The target is the eukaryotic 40S ribosomal protein S16, a component of the small ribosomal subunit. The binding site covers the face of a sheet, an adjoining loop and nearby helices, where lysines and arginines surround small hydrophobic patches. The binder is a 67-residue miniprotein.

Target sequence: MSQGQELEQVQCFGRKKTAVAVTYCKRGRGLIKINGCPIELVEPEILRFKAFEPILLLGKSRFAGVDMRIRVKGGGHTSQIYAIRQSIAKALVAFYQKYVDEQSKKEIKDILVRYDRTLLVADPRRCEPKKFGGRGARARFQKSYR

Starting binder: GAEDRAQMRAELELARDIPDDMPVIFTPDDDDDLDGELVEVTNAGYLEYRARRLGAPDLLEAYRRSR

The binder's first helix lies across the sheet, and its first strand pairs with the backbone of target Gln11. Every mutation below is in the binder and is made on the running best, initially the starting design. All structures and binding effects here are computed predictions, not experimental measurements.

## Round 1: positions 25 and 34

Strand residue Ile25 packs against target Val10 and Ala94, and loop residue Leu34 against target Lys109 and Leu120. What does Ile25Tyr/Leu34Glu do?

Prediction: It ranks about the same and is not kept. Tyr25 preserves the packing and strand pairing and adds target Cys12, while Glu34 trades its packing for a backbone hydrogen bond to target Arg117. Gains and losses may cancel.

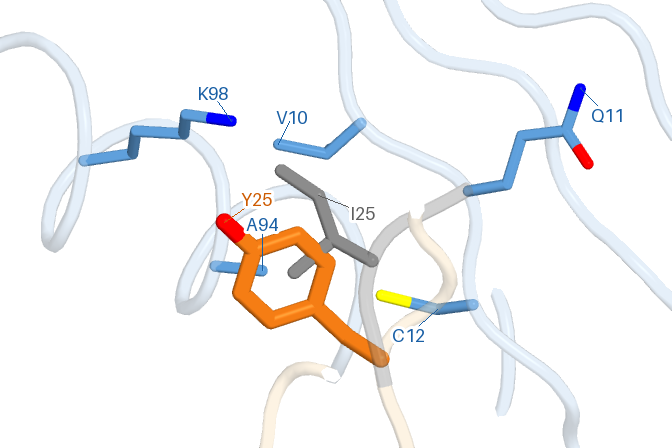
Ile25Tyr near target Val10, Gln11 and Ala94, with the old side chain gray, the new one orange and target residues blue. In every panel, a dashed line is a polar contact in that particular model; the discussion ignores those that don't recur across predictions.

## Round 2: positions 14, 24, 34 and 46

Leu14, in the first helix, nestles against target Val20, Ala21, Val22, Arg71, Val72 and Lys73. Val24 and Tyr46 touch target Phe13, and Tyr46 hydrogen-bonds to target Arg15. How does Leu14Asp/Val24Trp/Leu34Val/Tyr46Glu fare?

Prediction: The design ranks worse, with no reliable pose. Putting a charge into Leu14's largely hydrophobic seat is a plausible cause, though the four mutations cannot be separated.

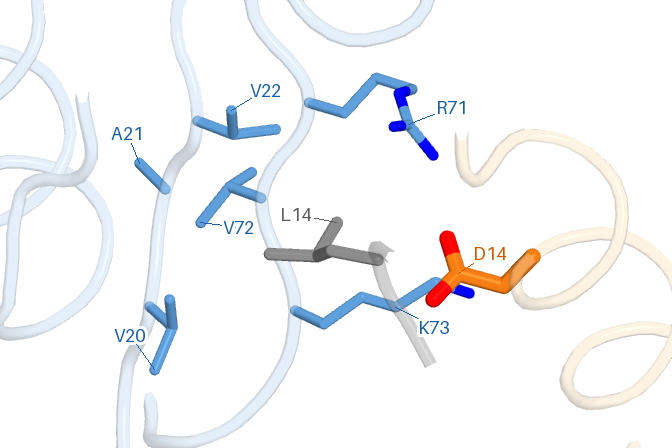
Leu14Asp, overlaid on the earlier pose, near target Val20, Val22 and Arg71.

## Round 3: positions 11 and 13

On the first helix, Glu11 rests on target Val20 and Glu13 on target Lys73. What follows from reversing both charges with Glu11Lys/Glu13Arg?

Prediction: Binding is predicted to diminish, and the placement becomes uncertain. This positively charged face probably repels the added positive charges.

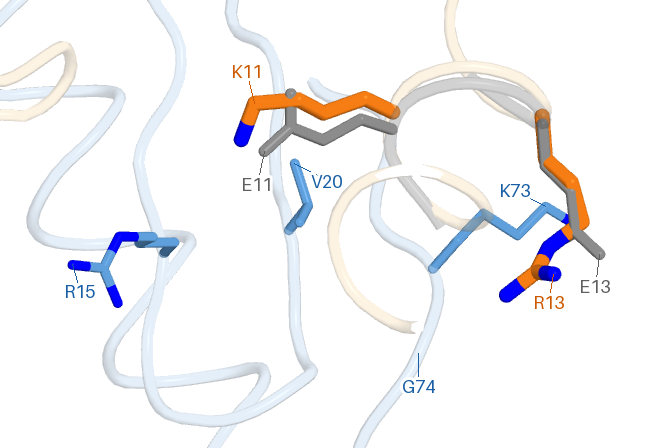
Glu11Lys/Glu13Arg near target Arg15, Val20 and Lys73.

## Round 4: positions 3, 10, 30 and 50

In the first helix, Glu3 touches target Lys17 and Thr18, and Ala10 touches target Val20 and Lys73. Asp30 grazes target Val121, while Arg50 lies against the like-charged target Arg15. Does Glu3Lys/Ala10Glu/Asp30Ala/Arg50Ala help?

Prediction: It ranks worse and yields no trustworthy complex. Any relief of repulsion at position 50 may be outweighed by placing lysine near target Lys17 or glutamate against target Val20.

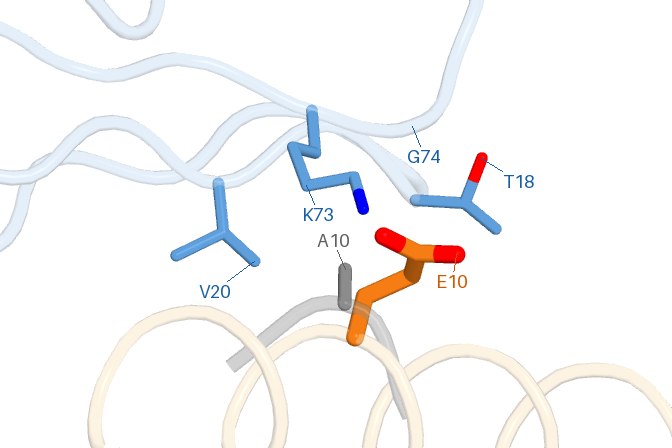
Ala10Glu near target Thr18, Val20 and Lys73.

## Round 5: positions 11 and 35

Glu11 sits against target Val20, and loop residue Asp35 only brushes target Lys109. What happens when Glu11Ile/Asp35Leu makes both hydrophobic?

Prediction: The pair ranks better and becomes the running best. Ile11 stays on target Val20, Leu35 finds target Val113, and Gln7 replaces Tyr46 in hydrogen-bonding to target Arg15. Nonpolar side chains likely suit these valines better than acids do, though either mutation could account for the gain.

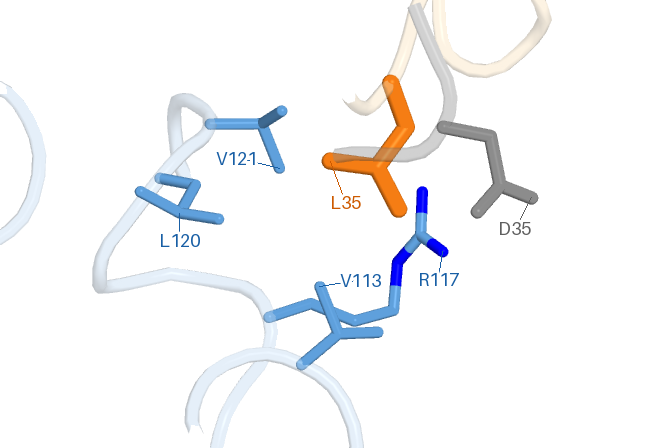
Asp35Leu, with the old binder overlaid on the new pose, near target Val113 and Arg117.

## Round 6: positions 3, 23, 26 and 53

Glu3 lies on target Lys17 and Thr18. In the first strand, Pro23 skims target Gln11 and Lys98, and Phe26 skims target Phe141; Arg53 has no lasting partner. How does Glu3Leu/Pro23Val/Phe26Met/Arg53Ala compare?

Prediction: It ranks far worse, without a dependable pose. So few contacts hardly explain this; the binder's own fold may be disturbed.

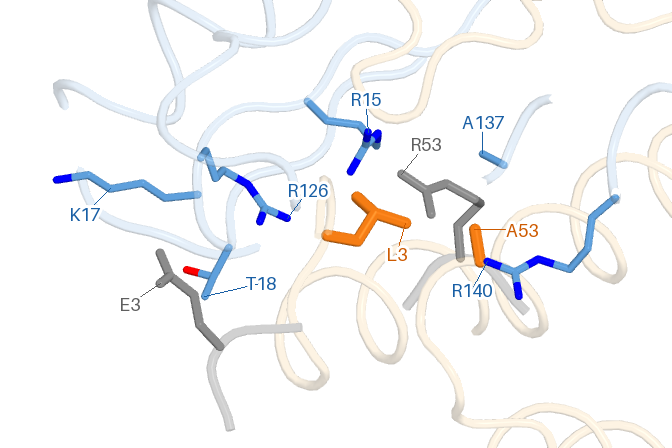
Glu3Leu/Arg53Ala, overlaid on the earlier pose, near target Lys17, Thr18 and Arg140.

## Round 7: position 3

Glu3 meets the target loop carrying Lys17 and Thr18. What does Glu3Tyr do alone?

Prediction: The ranking is essentially unchanged, so Glu3 stays. The pose shifts, with Tyr3 settling on target Arg15 as Gln7 loses its packing there. An acid appears dispensable at this position.

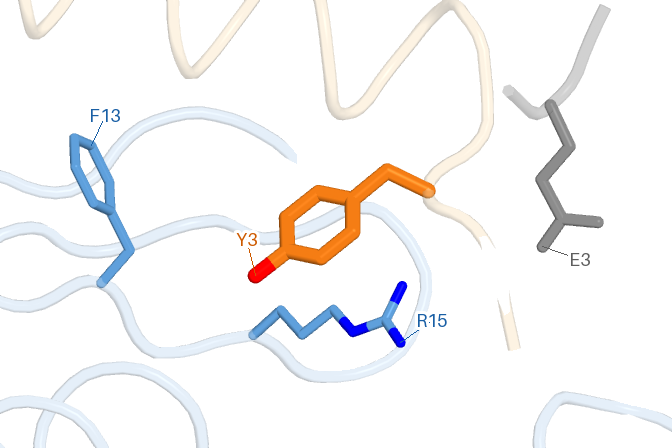
Glu3Tyr, with the old binder overlaid on the new pose, near target Phe13 and Arg15.

## Round 8: positions 10 and 54

Ala10 contacts target Val20 and Lys73, while Leu54, in the second helix, lightly touches target Arg15 and Arg126. What comes of Ala10Trp/Leu54His?

Prediction: The design ranks level with the running best and is set aside. Trp10 also reaches target Gly74, but the binder shifts and Val24 leaves target Phe13, among other changes. The ring seems to fit with no net benefit.

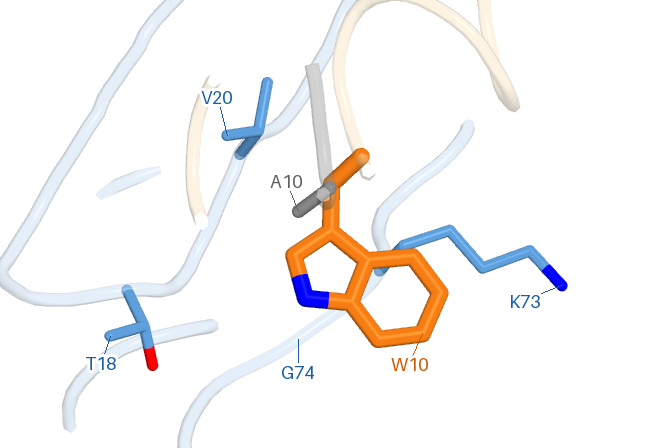
Ala10Trp near target Val20, Lys73 and Gly74.

## Round 9: position 7

Gln7, in the first helix, hydrogen-bonds to target Arg15 and the backbone of target Lys17, and packs against target Thr18 and Val20. How does Gln7Lys fare?

Prediction: It is predicted to diminish binding, and no clear pose emerges. Lysine probably cannot replace an amide that both donates and accepts hydrogen bonds, and it brings positive charge close to target Arg15.

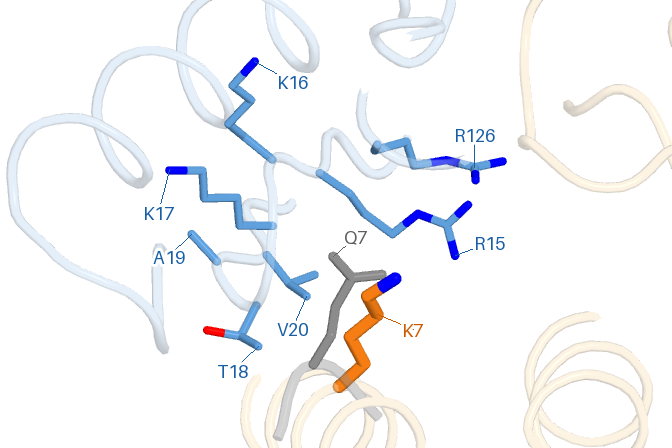
Gln7Lys near target Arg15, Lys17 and Val20.

## Round 10: positions 3 and 14

Glu3 touches target Lys17 and Thr18, and Leu14 sits between the target strands bearing Val20 and Arg71. What is the effect of Glu3Gln/Leu14Trp?

Prediction: This variant ranks far worse and cannot be placed reliably. Since position 3 tolerates tyrosine, suspicion falls on Trp14, which may be too bulky for the leucine's seat.

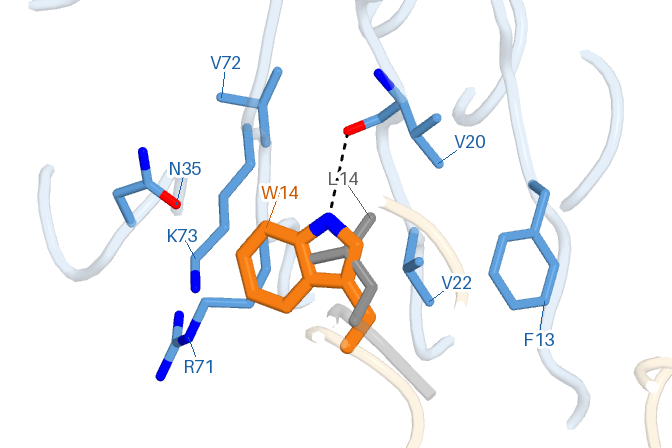
Leu14Trp near target Val20, Val22 and Arg71.

## Round 11: positions 31, 36, 49 and 52

In the long loop, Asp31 has no persistent contact and Gly36 grazes target Lys105 and Lys109. In the second helix, Tyr49 packs against target Phe141 and Arg52 brushes target Arg140. Where does Asp31Tyr/Gly36Tyr/Tyr49Leu/Arg52Asn rank?

Prediction: It ranks far worse, leaving the binding mode unresolved. Losing an acid, a flexible glycine or an aromatic contact could each contribute.

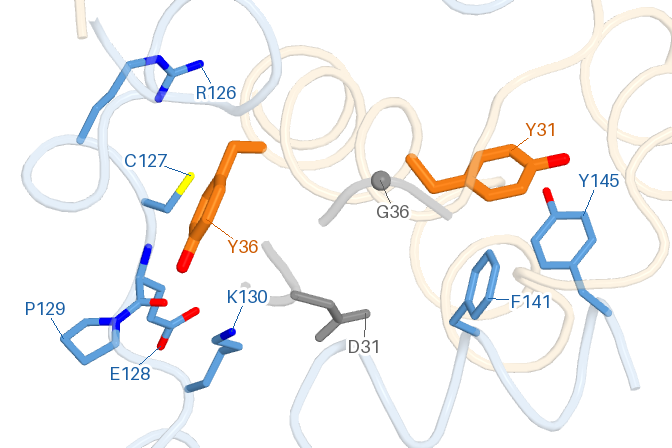
Asp31Tyr/Gly36Tyr, overlaid on the earlier pose, with target Arg126, Lys130 and Phe141.

## Round 12: position 4

Asp4, early in the first helix, forms a salt bridge with target Arg126. Asp4Glu keeps the charge and adds one carbon; does that matter?

Prediction: The design ranks worse, and its pose is doubtful. The salt bridge may depend on side-chain length, but the contacts give no firm explanation.

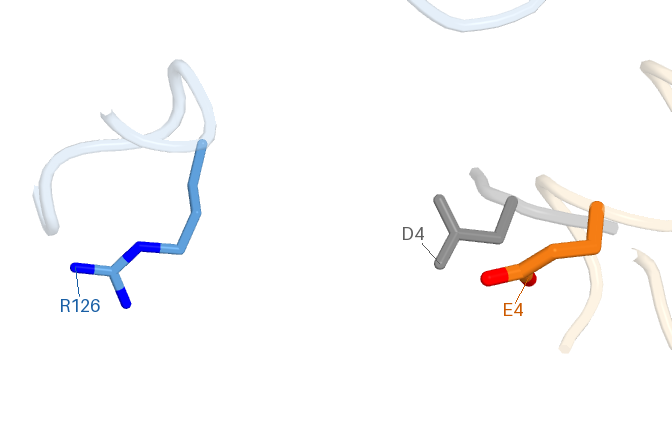
Asp4Glu near target Arg126.

## Round 13: positions 7 and 54

Gln7 links target Arg15 and the Lys17 backbone, while Leu54 is marginal to the interface. What does Gln7Arg/Leu54Gln bring?

Prediction: Weaker binding is expected, with no convincing placement. The result echoes Gln7Lys and suggests the amide is missed again, although Leu54Gln may contribute.

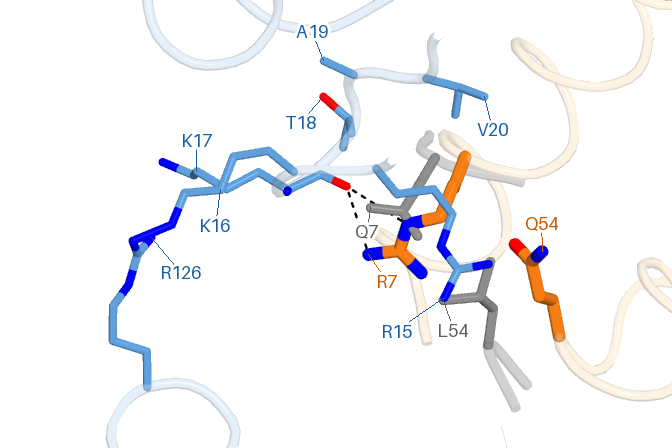
Gln7Arg/Leu54Gln near target Arg15, Lys17 and Arg126.

## Round 14: positions 7 and 24

Gln7 hydrogen-bonds to the target's Arg15 and Lys17, and strand residue Val24 leans on target Phe13. How does Gln7Thr/Val24Phe do?

Prediction: It ranks worse, lacking a settled pose. Threonine is neutral but likely too short to make glutamine's bonds, and Phe24 may crowd target Phe13.

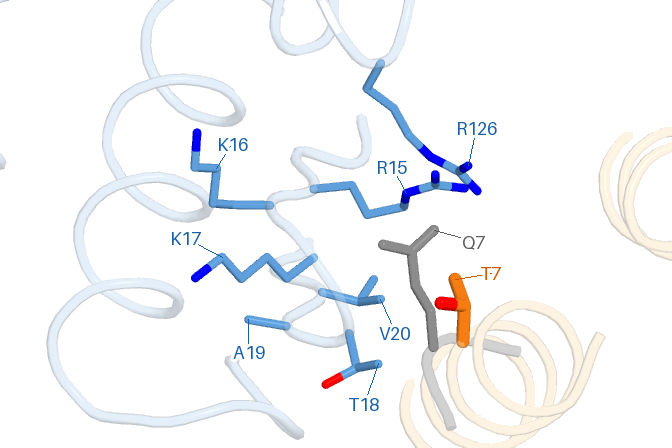
Gln7Thr near target Arg15, Lys17 and Thr18.

## Round 15: position 31

Loop residue Asp31 holds no stable contact with the target. What happens with Asp31Met?

Prediction: This single mutation ranks far worse, and the complex becomes uncertain. Direct contacts do not explain it. The acid may support the loop's shape or attract the basic target from a distance, which would also fit round 11.

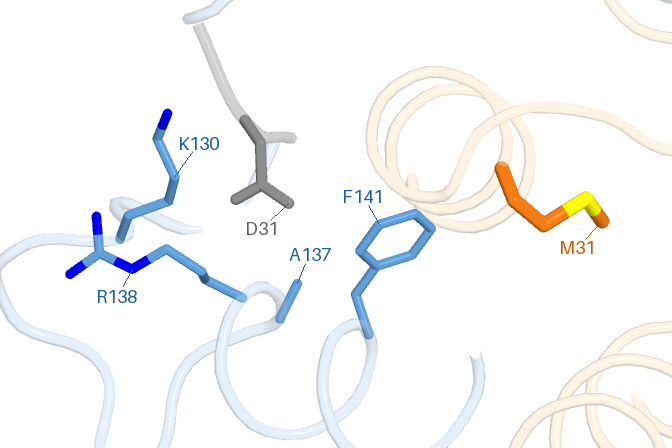
Asp31Met, overlaid on the earlier pose, near target Lys130, Arg138 and Phe141.

## Round 16: position 10

Ala10 offers only a methyl group to target Val20 and Lys73. What does Ala10Tyr change?

Prediction: The ranking barely moves, and Ala10 remains. Tyr10 adds target Thr18 and Gly74, and Glu13 gains a salt bridge to target Lys73. As with tryptophan, there seems to be room for a ring but little reward.

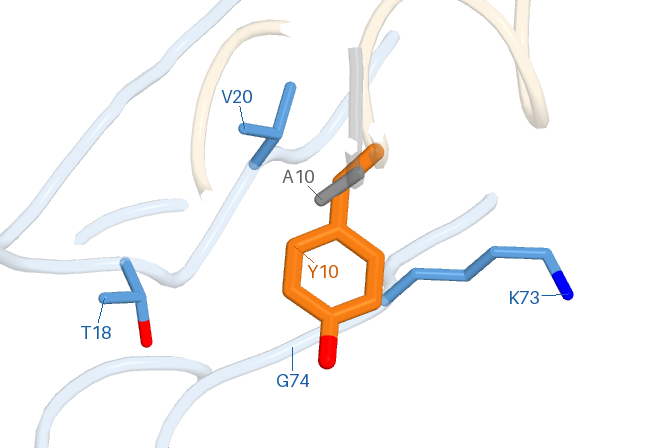
Ala10Tyr near target Thr18, Val20, Lys73 and Gly74.

## Round 17: positions 22, 25, 31 and 34

Loop residue Met22 skims target Gln9 and Gln11, and Ile25 packs against target Val10, Ala94 and Lys98. In the running best, neither Asp31 nor Leu34 has a steady partner. How does Met22Gln/Ile25Asp/Asp31Glu/Leu34Val fare?

Prediction: It ranks far better, and all four mutations are carried forward. Gln22 hydrogen-bonds to target Gln11. Asp25 keeps the strand pairing and forms a salt bridge with target Lys98. Val34 packs against target Val113 and makes a backbone hydrogen bond to target Lys109, while Glu31 keeps its position negative without a regular contact. Polar partners along the strand and a better-seated loop probably help, but no mutation can be credited alone.

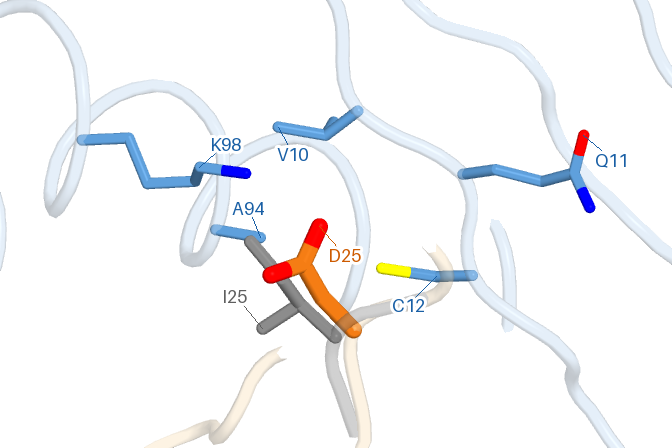
Ile25Asp near target Gln11, Ala94 and Lys98.

## Round 18: positions 10, 11, 25 and 40

Ala10 and Ile11 rest on target Val20, while Asp25 and Glu40, one on each binder strand, form salt bridges with target Lys98. What results from Ala10Pro/Ile11Phe/Asp25Ile/Glu40Asn?

Prediction: A large drop in binding is predicted, with no credible pose. Both acids facing target Lys98 are gone, and proline may kink the first helix; either could be responsible.

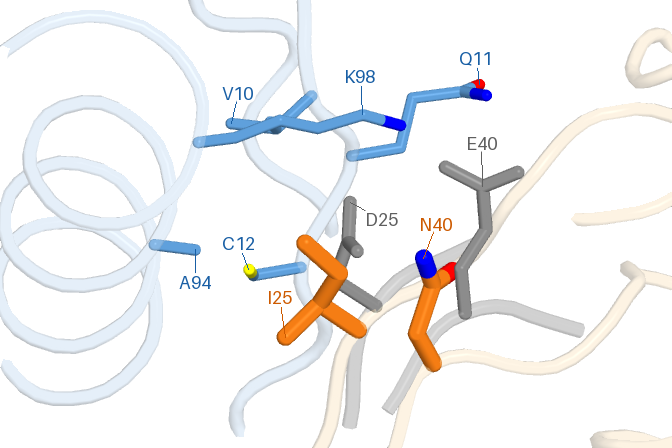
Asp25Ile/Glu40Asn near target Val10, Ala94 and Lys98.

## Round 19: position 43

Asn43, in the second helix, makes no sustained contact with the target. What does Asn43Met do?

Prediction: It is predicted to boost binding and is kept. Met43 joins Val24 and Tyr46 on target Phe13, where its flexible, nonpolar side chain likely covers more of the ring. The design improves even though Glu37 loses a salt bridge to target Lys105.

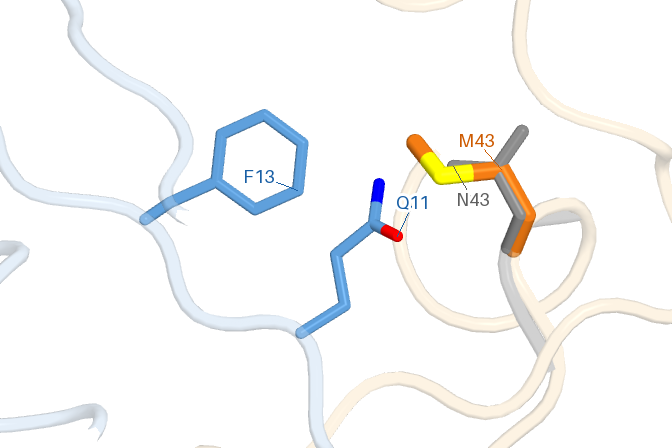
Asn43Met near target Gln11 and Phe13.

## What this target wants

The overall best design carries Glu11Ile/Met22Gln/Ile25Asp/Asp31Glu/Leu34Val/Asp35Leu/Asn43Met. It ranks far better than the start, and its interface is modelled with confidence.

Final binder: GAEDRAQMRAILELARDIPDDQPVDFTPDDEDDVLGELVEVTMAGYLEYRARRLGAPDLLEAYRRSR

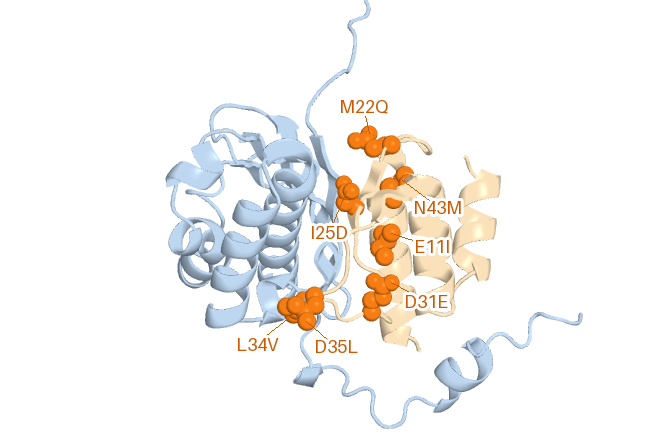
The final complex, with the target pale blue, the binder pale orange and side chains that differ from the start as orange spheres.

The predictions favor moderately sized hydrophobic side chains on the target's nonpolar patches. Binder Ile11 and Leu14 cover the sheet around target Val20, binder Val24, Met43 and Tyr46 gather on target Phe13, and binder Val34 meets target Val113. Only Met43 is shown to help on its own.

Around these patches, they favor well-placed polar groups: glutamine at binder position 7 for target Arg15 and the Lys17 backbone, and Gln22 and the backbone of position 25 for target Gln11. Acids complement the basic surface, with binder Asp17 on target Arg71, Asp29 on target Arg15, and Asp25 and Glu40 on target Lys98. Position 31 appears to need an acid despite lacking a steady contact, and position 4 prefers aspartate to glutamate.

Aromatic rings at binder positions 3 and 10 are tolerated without predicted gain. The predictions argue against adding positive charge to the first helix, replacing Gln7 or making position 31 hydrophobic. Less certainly, since these changes come only in combinations, they disfavor charge or bulk at position 14, large rings at position 24, proline within the first helix and removing the acids that face target Lys98.